A methionine on a strand near the C-terminus lies at the heart of this site on the DUF4406 domain-containing protein of Longicatena caecimuris, and an antibody Fv is set against it. Nothing here was measured: every structure and outcome comes from computation.

Target sequence: MKIYIAGSVTYSCAYKIEFEDTVQRLKSLGCDVLNPVRSEVKGYKRRIDEGLKKLIQCDAIYLIRGYENSEDAKLELQYAKTVGLMIIYG

Starting antibody: VH: EVKLVESGEGLVKPGGSLKLSCAASGFIFKKYIMSWVRQTPEKRLDWVAYILAHRGTAYYADTVKGRFTISRDNARNTLYLQMSSLKSEDTAMYYCTRINTESESNNFDVWGTGTTVTVSS VL: DIVMTQSQKFMSTSVGDRVSVTCKASQNDRLYVAWYQQKSGQSPKVVIYSNSSRSSGVPDRFTGSGSGTDFTLTISNVQSEDLAEYFCHQFYLVYVTFGGGTKLEIK

Co-folded model of the target and the binder:
């Protein structure tokens, strides 16, 4: 299963730890993992376009806790719902 | 109004083949992940397979992998299960199901009435 | 695979009582559990999803609870129409597993 991870790109060491733990857990279950476009990428449209290019390659979207605080993740979730991807809540 | 109706019931000898169909109505079929779940004579529920809407990628329970093929025809709103190399343990009521992905528990929110497969010598 | 265990196959209760059906997961993997009700001669139907959310049309007397590995479907003020078999269910990534079922009898 090819999984796009979507979530808040805010700030805390706890988010980084949860993200890395999630990536490792999914890989250990035999999943291919695609990471979100980094927040350092300038330009909202460019960041969204690049994220959707990754997401379209995937079977599922994985929502890290706190994803509700990310406009990018919320948009990606709406795309996933529209095209019928598997949606996994962390 | 949402309906799933299975067909293709049969009595088959071990090693035989059978194809099940599921006619869907009342929803936009091509947007939903679809699945087969079976219920054994002992009343256990066993997931069989599901097929994604987006890419049509299919996933199978280990017990049927390599023997069963799930497929869909979005133009005809129909889900299929091609079964081959059938074994007695495949004897069950087969349900067509729709997967709800809008909740944290991806769940089977619509079930058909079921169709019976019996594998017997 | 995550094994879902319903340790009691049968439970007997009386109208008006409170009953709890339990389900234990083999791994603590932050599961979101659904519960299905199957009345005799009918297809299963989902009554609880996401551990505690009621499906449309399900009476308030049905409550879901639990986290980690331990999950519970509680029926308060049991009614005669609650006679059914109840299955817990998890859907984690590729793997989909059901509990073995608990048949509720009302006397």
């Amino acid at each position: 299963m090819k999984i796009y991870i979507a979530g808040s790109v805010t700030y805390s060491c706890a988010y980084k730890i949860e993200f890395e733990d999630t990536v490792q857990r999914l890989k250990s279950l035999g999943c291919d993992v695609l990471n979100p476009v980094r927040s350092e990428v300038k330009g909202y449209k460019r960041r969204i376009d690049e994220g959707l290019k990754k997401l379209i390659q995937c079977d599922a979207i994985y929502l890290i806790r706190g994803y509700e605080n990310s406009e990018d993740a919320k948009l990606e979730l709406q795309y996933a719902k529209t095209v019928g991807l598997m949606i996994i809540y962390g | 109004e949402v309906k799933l109706v299975e067909s293709g019931e049969g009595l088959v000898k071990p090693g035989g083949s059978l194809k099940l169909s599921c006619a869907a109505s009342g929803f936009i079929f091509k947007k939903y992940i679809m699945s087969w779940v079976r219920q054994t004579p002992e009343k256990r529920l066993d997931w069989v397979a599901y097929i994604l809407a987006h890419r049509g990628t299919a996933y199978y329970a280990d017990t049927v992998k390599g023997r069963f093929t799930i497929s869909r025809d979005n133009a005809r709103n129909t889900l299929y299960l091609q079964m081959s190399s059938l074994k007695s343990e495949d004897t069950a009521m087969y349900y067509c199901t729709r997967i709800n992905t809008e909740s944290e528990s991806n769940n089977f929110d619509v079930w058909g009435t079921g169709t019976t497969v019996t594998v017997s010598s | 695979d995550i094994v879902m265990t319903q340790s009691q196959k049968f439970m007997s209760t009386s109208v008006g009582d409170r009953v709890s059906v339990t389900c234990k997961a083999s791994q603590n993997d932050r599961l979101y559990v659904a519960w299905y009700q199957q009345k005799s001669g009918q297809s299963p139907k989902v009554v609880i999803y996401s551990n505690s959310s009621r499906s449309s049309g399900v009476p308030d007397r049905f409550t879901g609870s639990g986290s980690g590995t331990d999950f519970t479907l509680t029926i308060s003020n049991v009614q005669s129409e609650d006679l059914a078999e109840y299955f817990c269910h998890q859907f984690y990534l590729v793997y989909v597993t059901f509990g073995g079922g608990t048949k509720l009898e009302i006397k």

Numbering runs sequentially along each chain. The methionine is target M86, and the site also includes the neighboring helices and loops. Each round mutates the parent sequence, the best design so far, and is compared with it.

## Round 1

Heavy-chain K31 grazes target T82 and G84, and heavy-chain S103 grazes target Y89. What does K31R/S103D do?

Prediction: The pair is predicted to be neutral, and the parent stays. Both replacements remain on the fringe, probably too exposed to matter much.

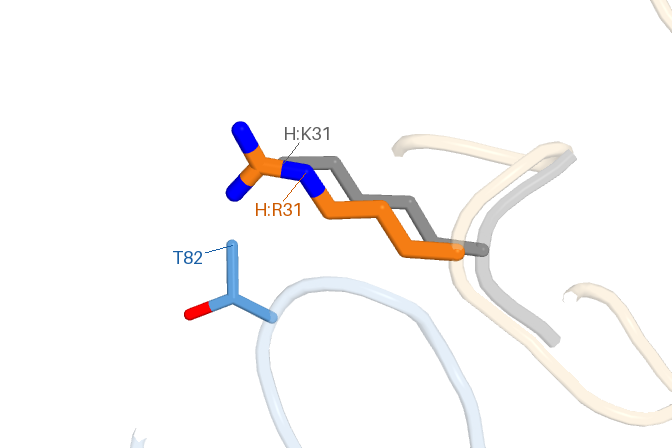
Heavy-chain K31R beside target T82, with the old side chain gray, the new one orange and the target blue. Throughout, dashed lines are the polar contacts of just the one model drawn; the description keeps to bonds found in a majority of the models.

## Round 2

Heavy-chain E104 rests on target Y89, while light-chain D29 has no stable partner. How do heavy-chain E104Y and light-chain D29V fare?

Prediction: Predicted affinity is lower. The complex cannot be placed reliably, so no contacts are available to explain the loss.

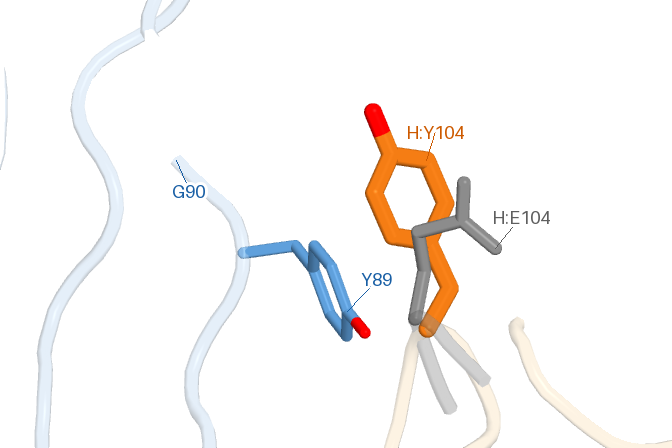
Heavy-chain E104Y with target Y89 and G90.

## Round 3

Heavy-chain A53 lies against target G84, and light-chain V94 against target M1. What follows from heavy-chain A53I with light-chain V94D?

Prediction: Predicted affinity is about the same. The isoleucine still meets G84 and the aspartate only brushes M1, suggesting that this M1 contact is dispensable.

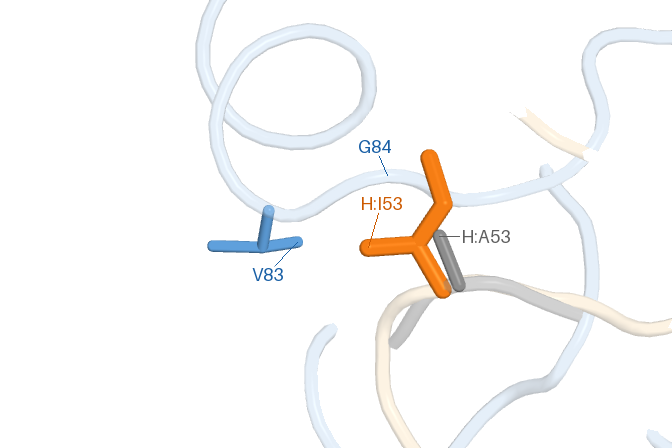
Heavy-chain A53I with target V83 and G84.

## Round 4

Heavy-chain E102 skims target Y89, and light-chain S53 has no lasting contact. Do heavy-chain E102K and light-chain S53N matter?

Prediction: The predicted effect is negligible. The lysine merely skims target K81 and the asparagine stays unengaged, which probably explains the tolerance.

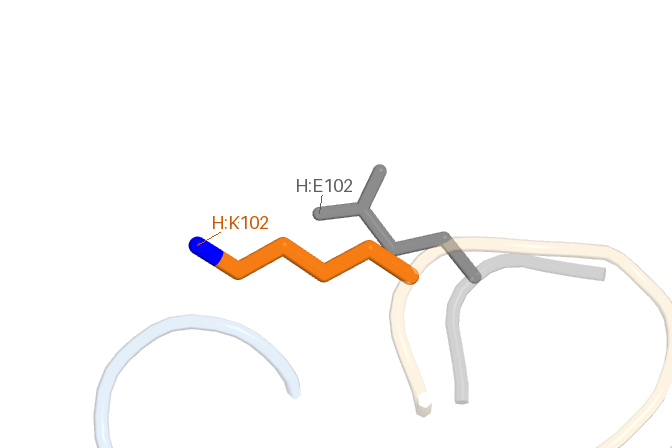
Heavy-chain E102K, with no target residue near enough to draw.

## Round 5

Heavy-chain H54 hydrogen-bonds to the target I56 backbone and touches target L85; light-chain Y32 leans on target Y89. What about heavy-chain H54R with light-chain Y32R?

Prediction: The combination is predicted to be neutral. Heavy-chain R54 moves onto target V83, and light-chain R32 keeps the Y89 contact while bonding to the backbone of target Y89 and G90. Heavy-chain T57 loses its bond to target D59, so gains and losses may cancel.

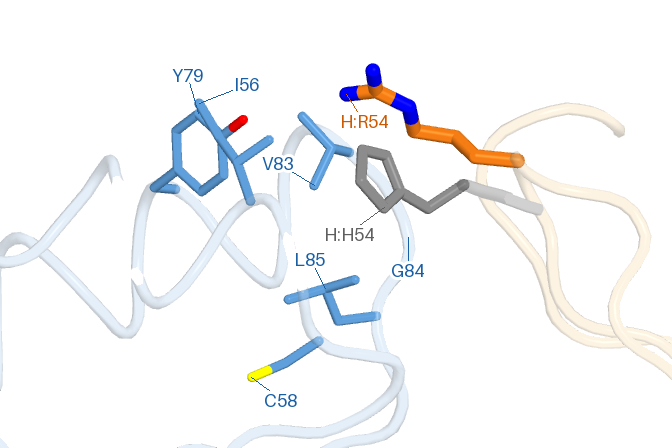
Heavy-chain H54R among target I56, V83, G84 and L85.

## Round 6

Heavy-chain H54 contacts target I56 and L85, and light-chain Y92 hydrogen-bonds to target R25. How does heavy-chain H54Y with light-chain Y92R compare?

Prediction: Predicted affinity is essentially unchanged. The new tyrosine keeps the backbone bond and covers target I56, V83 and L85. The arginine bonds to target Y62 and the Y89 backbone, but its positive charge near R25 may offset that.

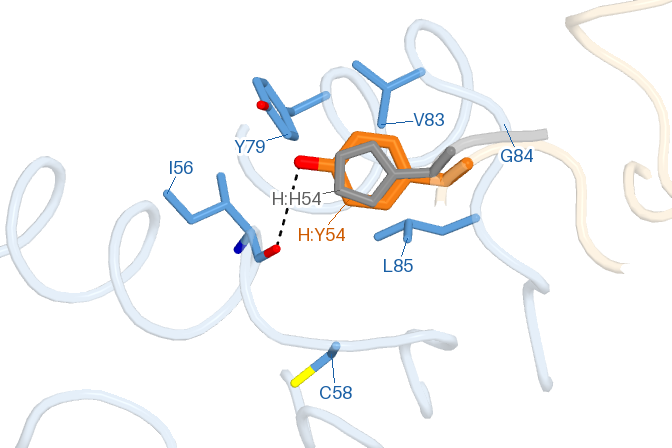
Heavy-chain H54Y among target I56, V83, G84 and L85.

## Round 7

Heavy-chain L52 and A53 sit against target D59 and G84 respectively, and light-chain Y32 against target Y89. What comes of heavy-chain L52D/A53H with light-chain Y32W?

Prediction: The predicted effect is negative. The new aspartate faces target D59, and the histidine and tryptophan make only glancing contact. Repulsion between carboxylates is a plausible cause, though it is not isolated.

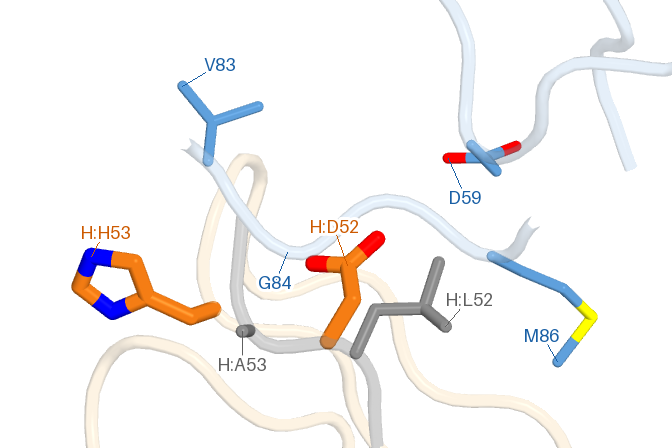
Heavy-chain L52D/A53H with target D59, V83, G84 and M86.

## Round 8

Heavy-chain T57 and Y59 both hydrogen-bond to target D59, the tyrosine also touching target M1, while heavy-chain N106 bonds to the target I87 backbone. What does T57N/Y59W/N106D do?

Prediction: The set is predicted to be deleterious. The asparagine retains its bond, but the tryptophan only rests on M1 and D59, and the aspartate loses the I87 bond. Removing hydrogen-bond donors from these partners may be the cost.

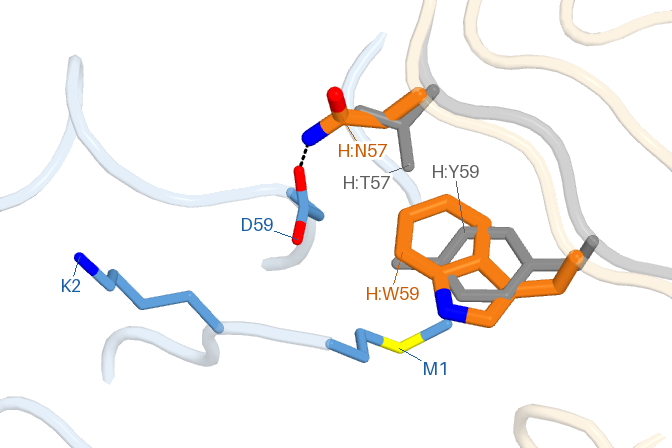
Heavy-chain T57N/Y59W with target M1, K2 and D59.

## Round 9

Light-chain R30 touches target G90 and the similarly charged target R65; light-chain Y92 bonds to target R25. How does R30G/Y92F fare?

Prediction: Predicted affinity is higher, and this becomes the parent sequence. The glycine leaves the interface, while the phenylalanine settles against target R25, L29 and I88. Relief of charge repulsion and better hydrophobic packing could both contribute.

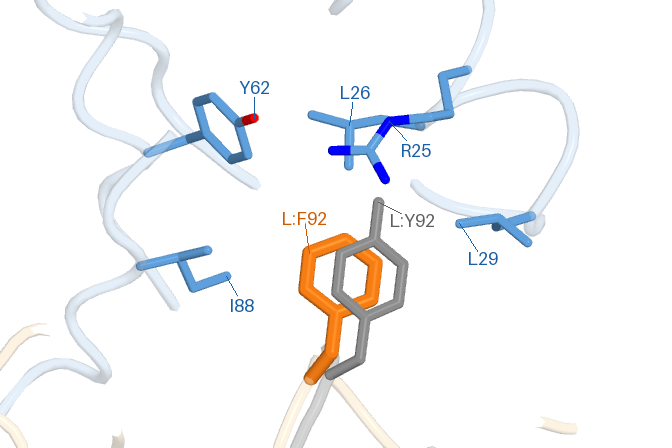
Light-chain Y92F among target R25, L26, L29, Y62 and I88.

## Round 10

Heavy-chain Y50 covers target M1 and M86, heavy-chain S103 grazes target Y89, and light-chain F92 meets target R25, L29 and I88. What follows from heavy-chain Y50E/S103T with light-chain F92V?

Prediction: Predicted affinity is much lower, and no reliable binding mode emerges. Putting a charge beside methionines and shrinking the phenylalanine are both suspects, but contacts cannot confirm either.

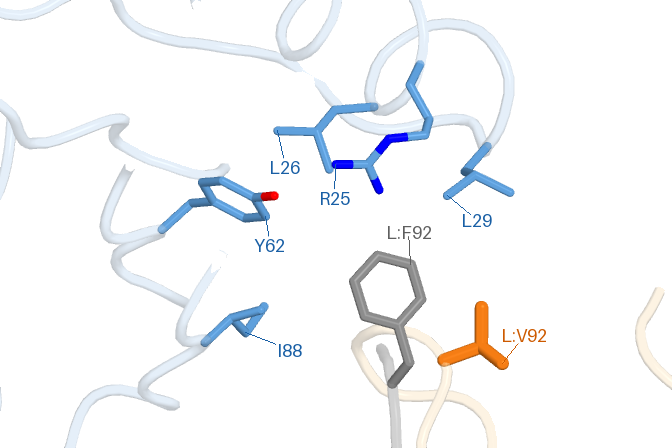
Light-chain F92V among target R25, L26, L29, Y62 and I88.

## Round 11

Heavy-chain K31 brushes target T82 and G84, heavy-chain E104 rests on target Y89, and light-chain L93 meets target C31 and I88. What about heavy-chain K31R/E104Y with light-chain L93P?

Prediction: These mutations are predicted to be deleterious. The arginine stays peripheral and the tyrosine keeps Y89. The proline touches target I3 and I88, but light-chain F92 loses I88, perhaps because the loop is reshaped. E104Y also appeared in round 2, so it may share the blame.

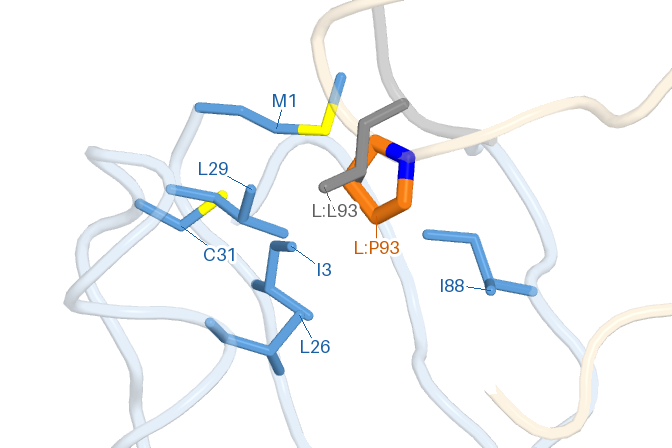
Light-chain L93P among target M1, I3, L29, C31 and I88.

## Round 12

Heavy-chain K31 lies loosely by target T82 and G84, and light-chain F91 presses on target M86. How does heavy-chain K31N with light-chain F91I compare?

Prediction: The predicted effect is negative. The asparagine only skims target residues 81 to 84, and the isoleucine hardly reaches M86. Heavy-chain E102 trades a backbone bond to target Y89 for a salt bridge with target K81. These shifts point to no clear cause.

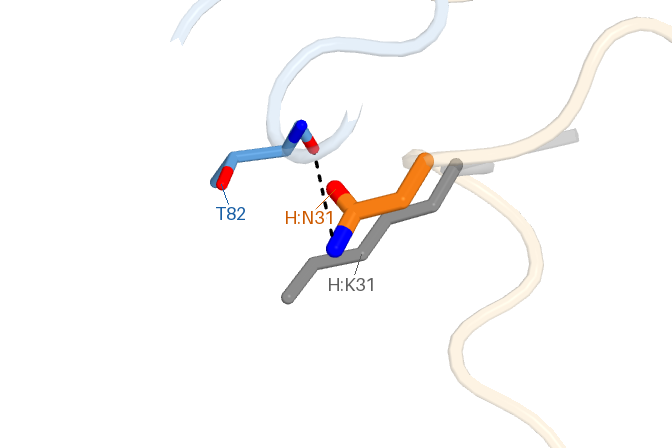
Heavy-chain K31N beside target T82.

## Round 13

Heavy-chain Y50 covers target M1 and M86. Heavy-chain R55 bonds to the target I56 backbone and touches target Q57, while heavy-chain T101 touches target I87 and bonds to its backbone. What does Y50H/R55L/T101S do?

Prediction: Predicted affinity is little changed. The histidine disengages, the leucine lies on target Q57 and C58, and the serine keeps the I87 bond. Heavy-chain H54 and T57 regain bonds to target I56 and D59, possibly compensating.

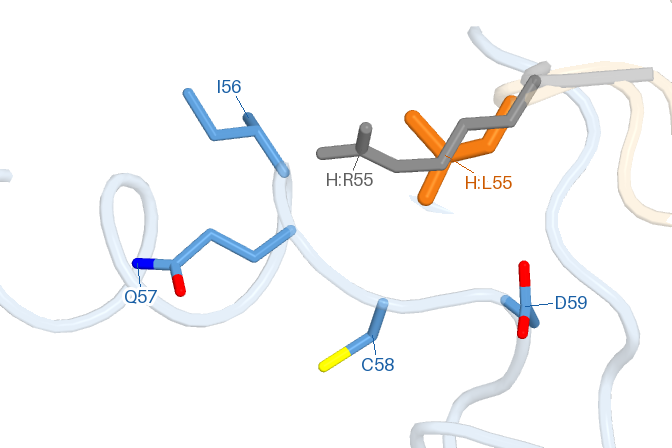
Heavy-chain R55L with target I56, Q57, C58 and D59.

## Round 14

Heavy-chain A53 touches target G84, heavy-chain T101 bonds to the target I87 backbone, and light-chain F91 presses on target M86. What comes of heavy-chain A53G/T101N with light-chain F91I?

Prediction: The set is predicted to be beneficial and is carried forward. Heavy-chain G53 and H54 form backbone-to-backbone bonds with target G84 and V83 respectively, and the asparagine bonds to the target K81 backbone. Glycine may let its loop approach more closely. The isoleucine again hardly reaches M86, so the gain more likely comes from the heavy chain.

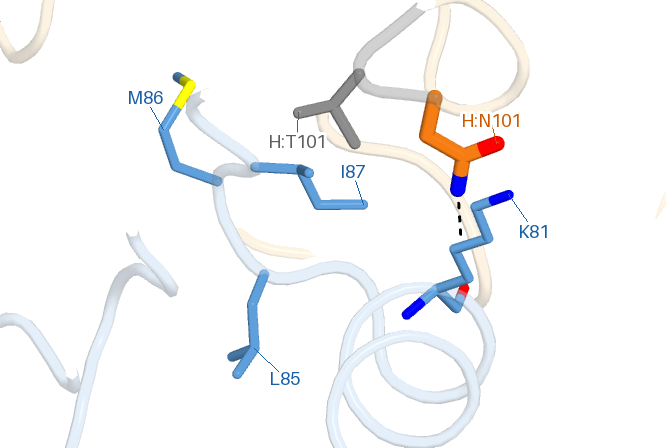
Heavy-chain T101N with target K81, L85, M86 and I87.

## Round 15

Heavy-chain L52 lies against target D59, while light-chain D29 and V94 graze target R25 and M1 respectively. How does heavy-chain L52D with light-chain D29P/V94P fare?

Prediction: The predicted effect is strongly negative. Light-chain P29 makes a backbone bond to R25 and P94 stays marginal, but the aspartate again faces D59. Heavy-chain G53 loses its bond to target G84, and light-chain F92 and L93 lose hydrophobic contacts. Charge repulsion fits both L52D rounds, though the prolines may add strain.

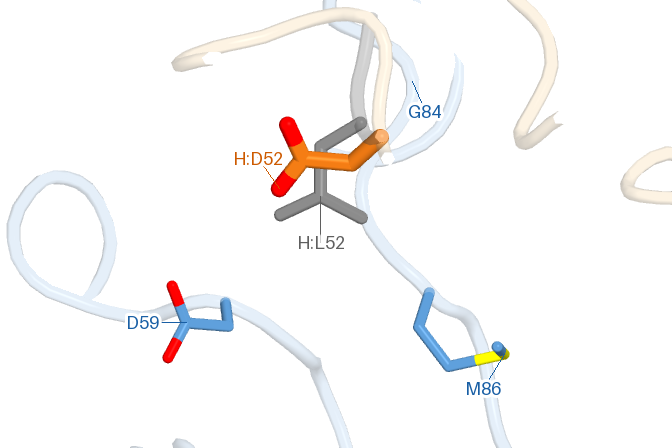
Heavy-chain L52D with target D59, G84 and M86.

## Round 16

Heavy-chain K31 now touches target T82, and heavy-chain R55 bonds to the target I56 backbone and forms a salt bridge with target D59. What follows from K31S/R55K?

Prediction: Predicted affinity is higher, giving a new parent sequence. The serine bonds to the T82 backbone, and the lysine keeps the salt bridge while bonding to the backbone of target Q57 and C58. Both smaller side chains seem well matched to nearby carbonyls, though their contributions cannot be separated.

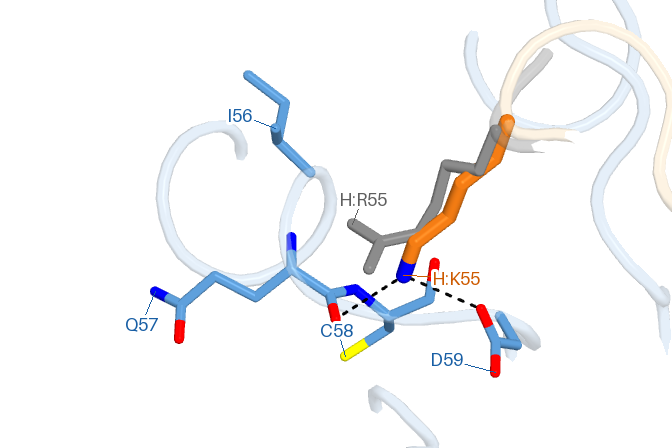
Heavy-chain R55K with target I56, Q57, C58 and D59.

## Round 17

Heavy-chain K30 skims target T82, V83 and G84, and heavy-chain E104 rests on target Y89. What does K30S/E104R do?

Prediction: The pair is predicted to be neutral, and the parent stays. The serine remains peripheral. The arginine keeps Y89 and adds a salt bridge with target E68, which may be too exposed to count for much.

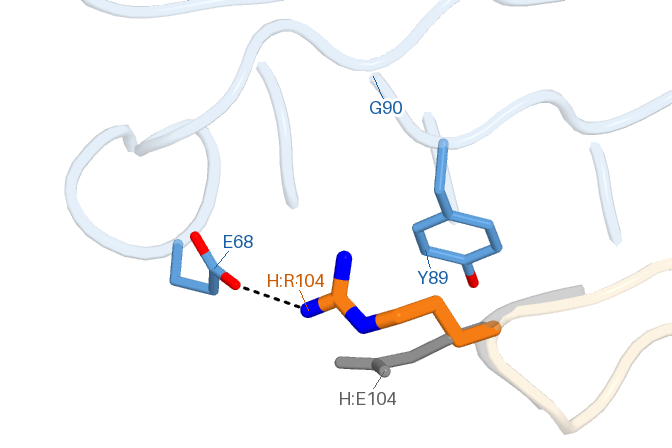
Heavy-chain E104R with target E68, Y89 and G90.

## What the target wants

The best design comes from round 16 and carries heavy-chain K31S/A53G/R55K/T101N and light-chain R30G/F91I/Y92F. Its predicted affinity is much higher than at the start, and its interface is modelled with confidence.

Final antibody: VH: EVKLVESGEGLVKPGGSLKLSCAASGFIFKSYIMSWVRQTPEKRLDWVAYILGHKGTAYYADTVKGRFTISRDNARNTLYLQMSSLKSEDTAMYYCTRINNESESNNFDVWGTGTTVTVSS VL: DIVMTQSQKFMSTSVGDRVSVTCKASQNDGLYVAWYQQKSGQSPKVVIYSNSSRSSGVPDRFTGSGSGTDFTLTISNVQSEDLAEYFCHQIFLVYVTFGGGTKLEIK

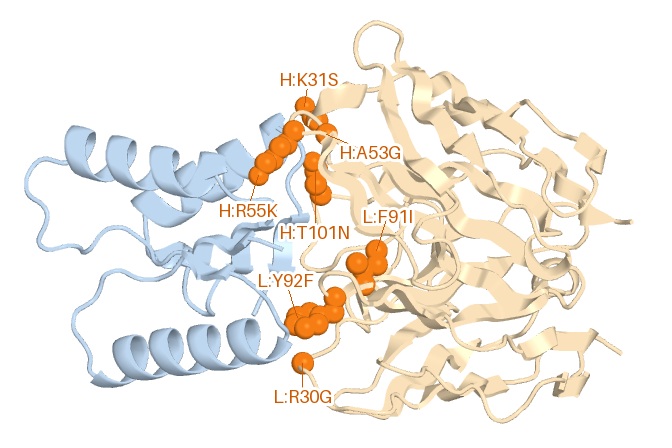
The final complex, with the target pale blue, the antibody pale orange and mutated side chains as orange spheres.

The predictions favor hydrophobic cover along the target's last strand: heavy-chain I33 and Y50 over target M86, and light-chain F92 and L93 over target L29 and I88. Around target D59 they favor uncharged heavy-chain L52, the hydroxyls of heavy-chain T57 and Y59, and a lysine at heavy-chain 55. The exposed target backbone from K81 to I87 suits small or polar partners, here heavy-chain S31, G53, N101 and N106.

They disfavor an acid at heavy-chain 52, and probably a positive charge at light-chain 30. Designs with tyrosine at heavy-chain 104, prolines in the third light-chain loop, or heavy-chain Y50E with light-chain F92V also fare worse. Because mutations always came in groups, each preference remains an inference.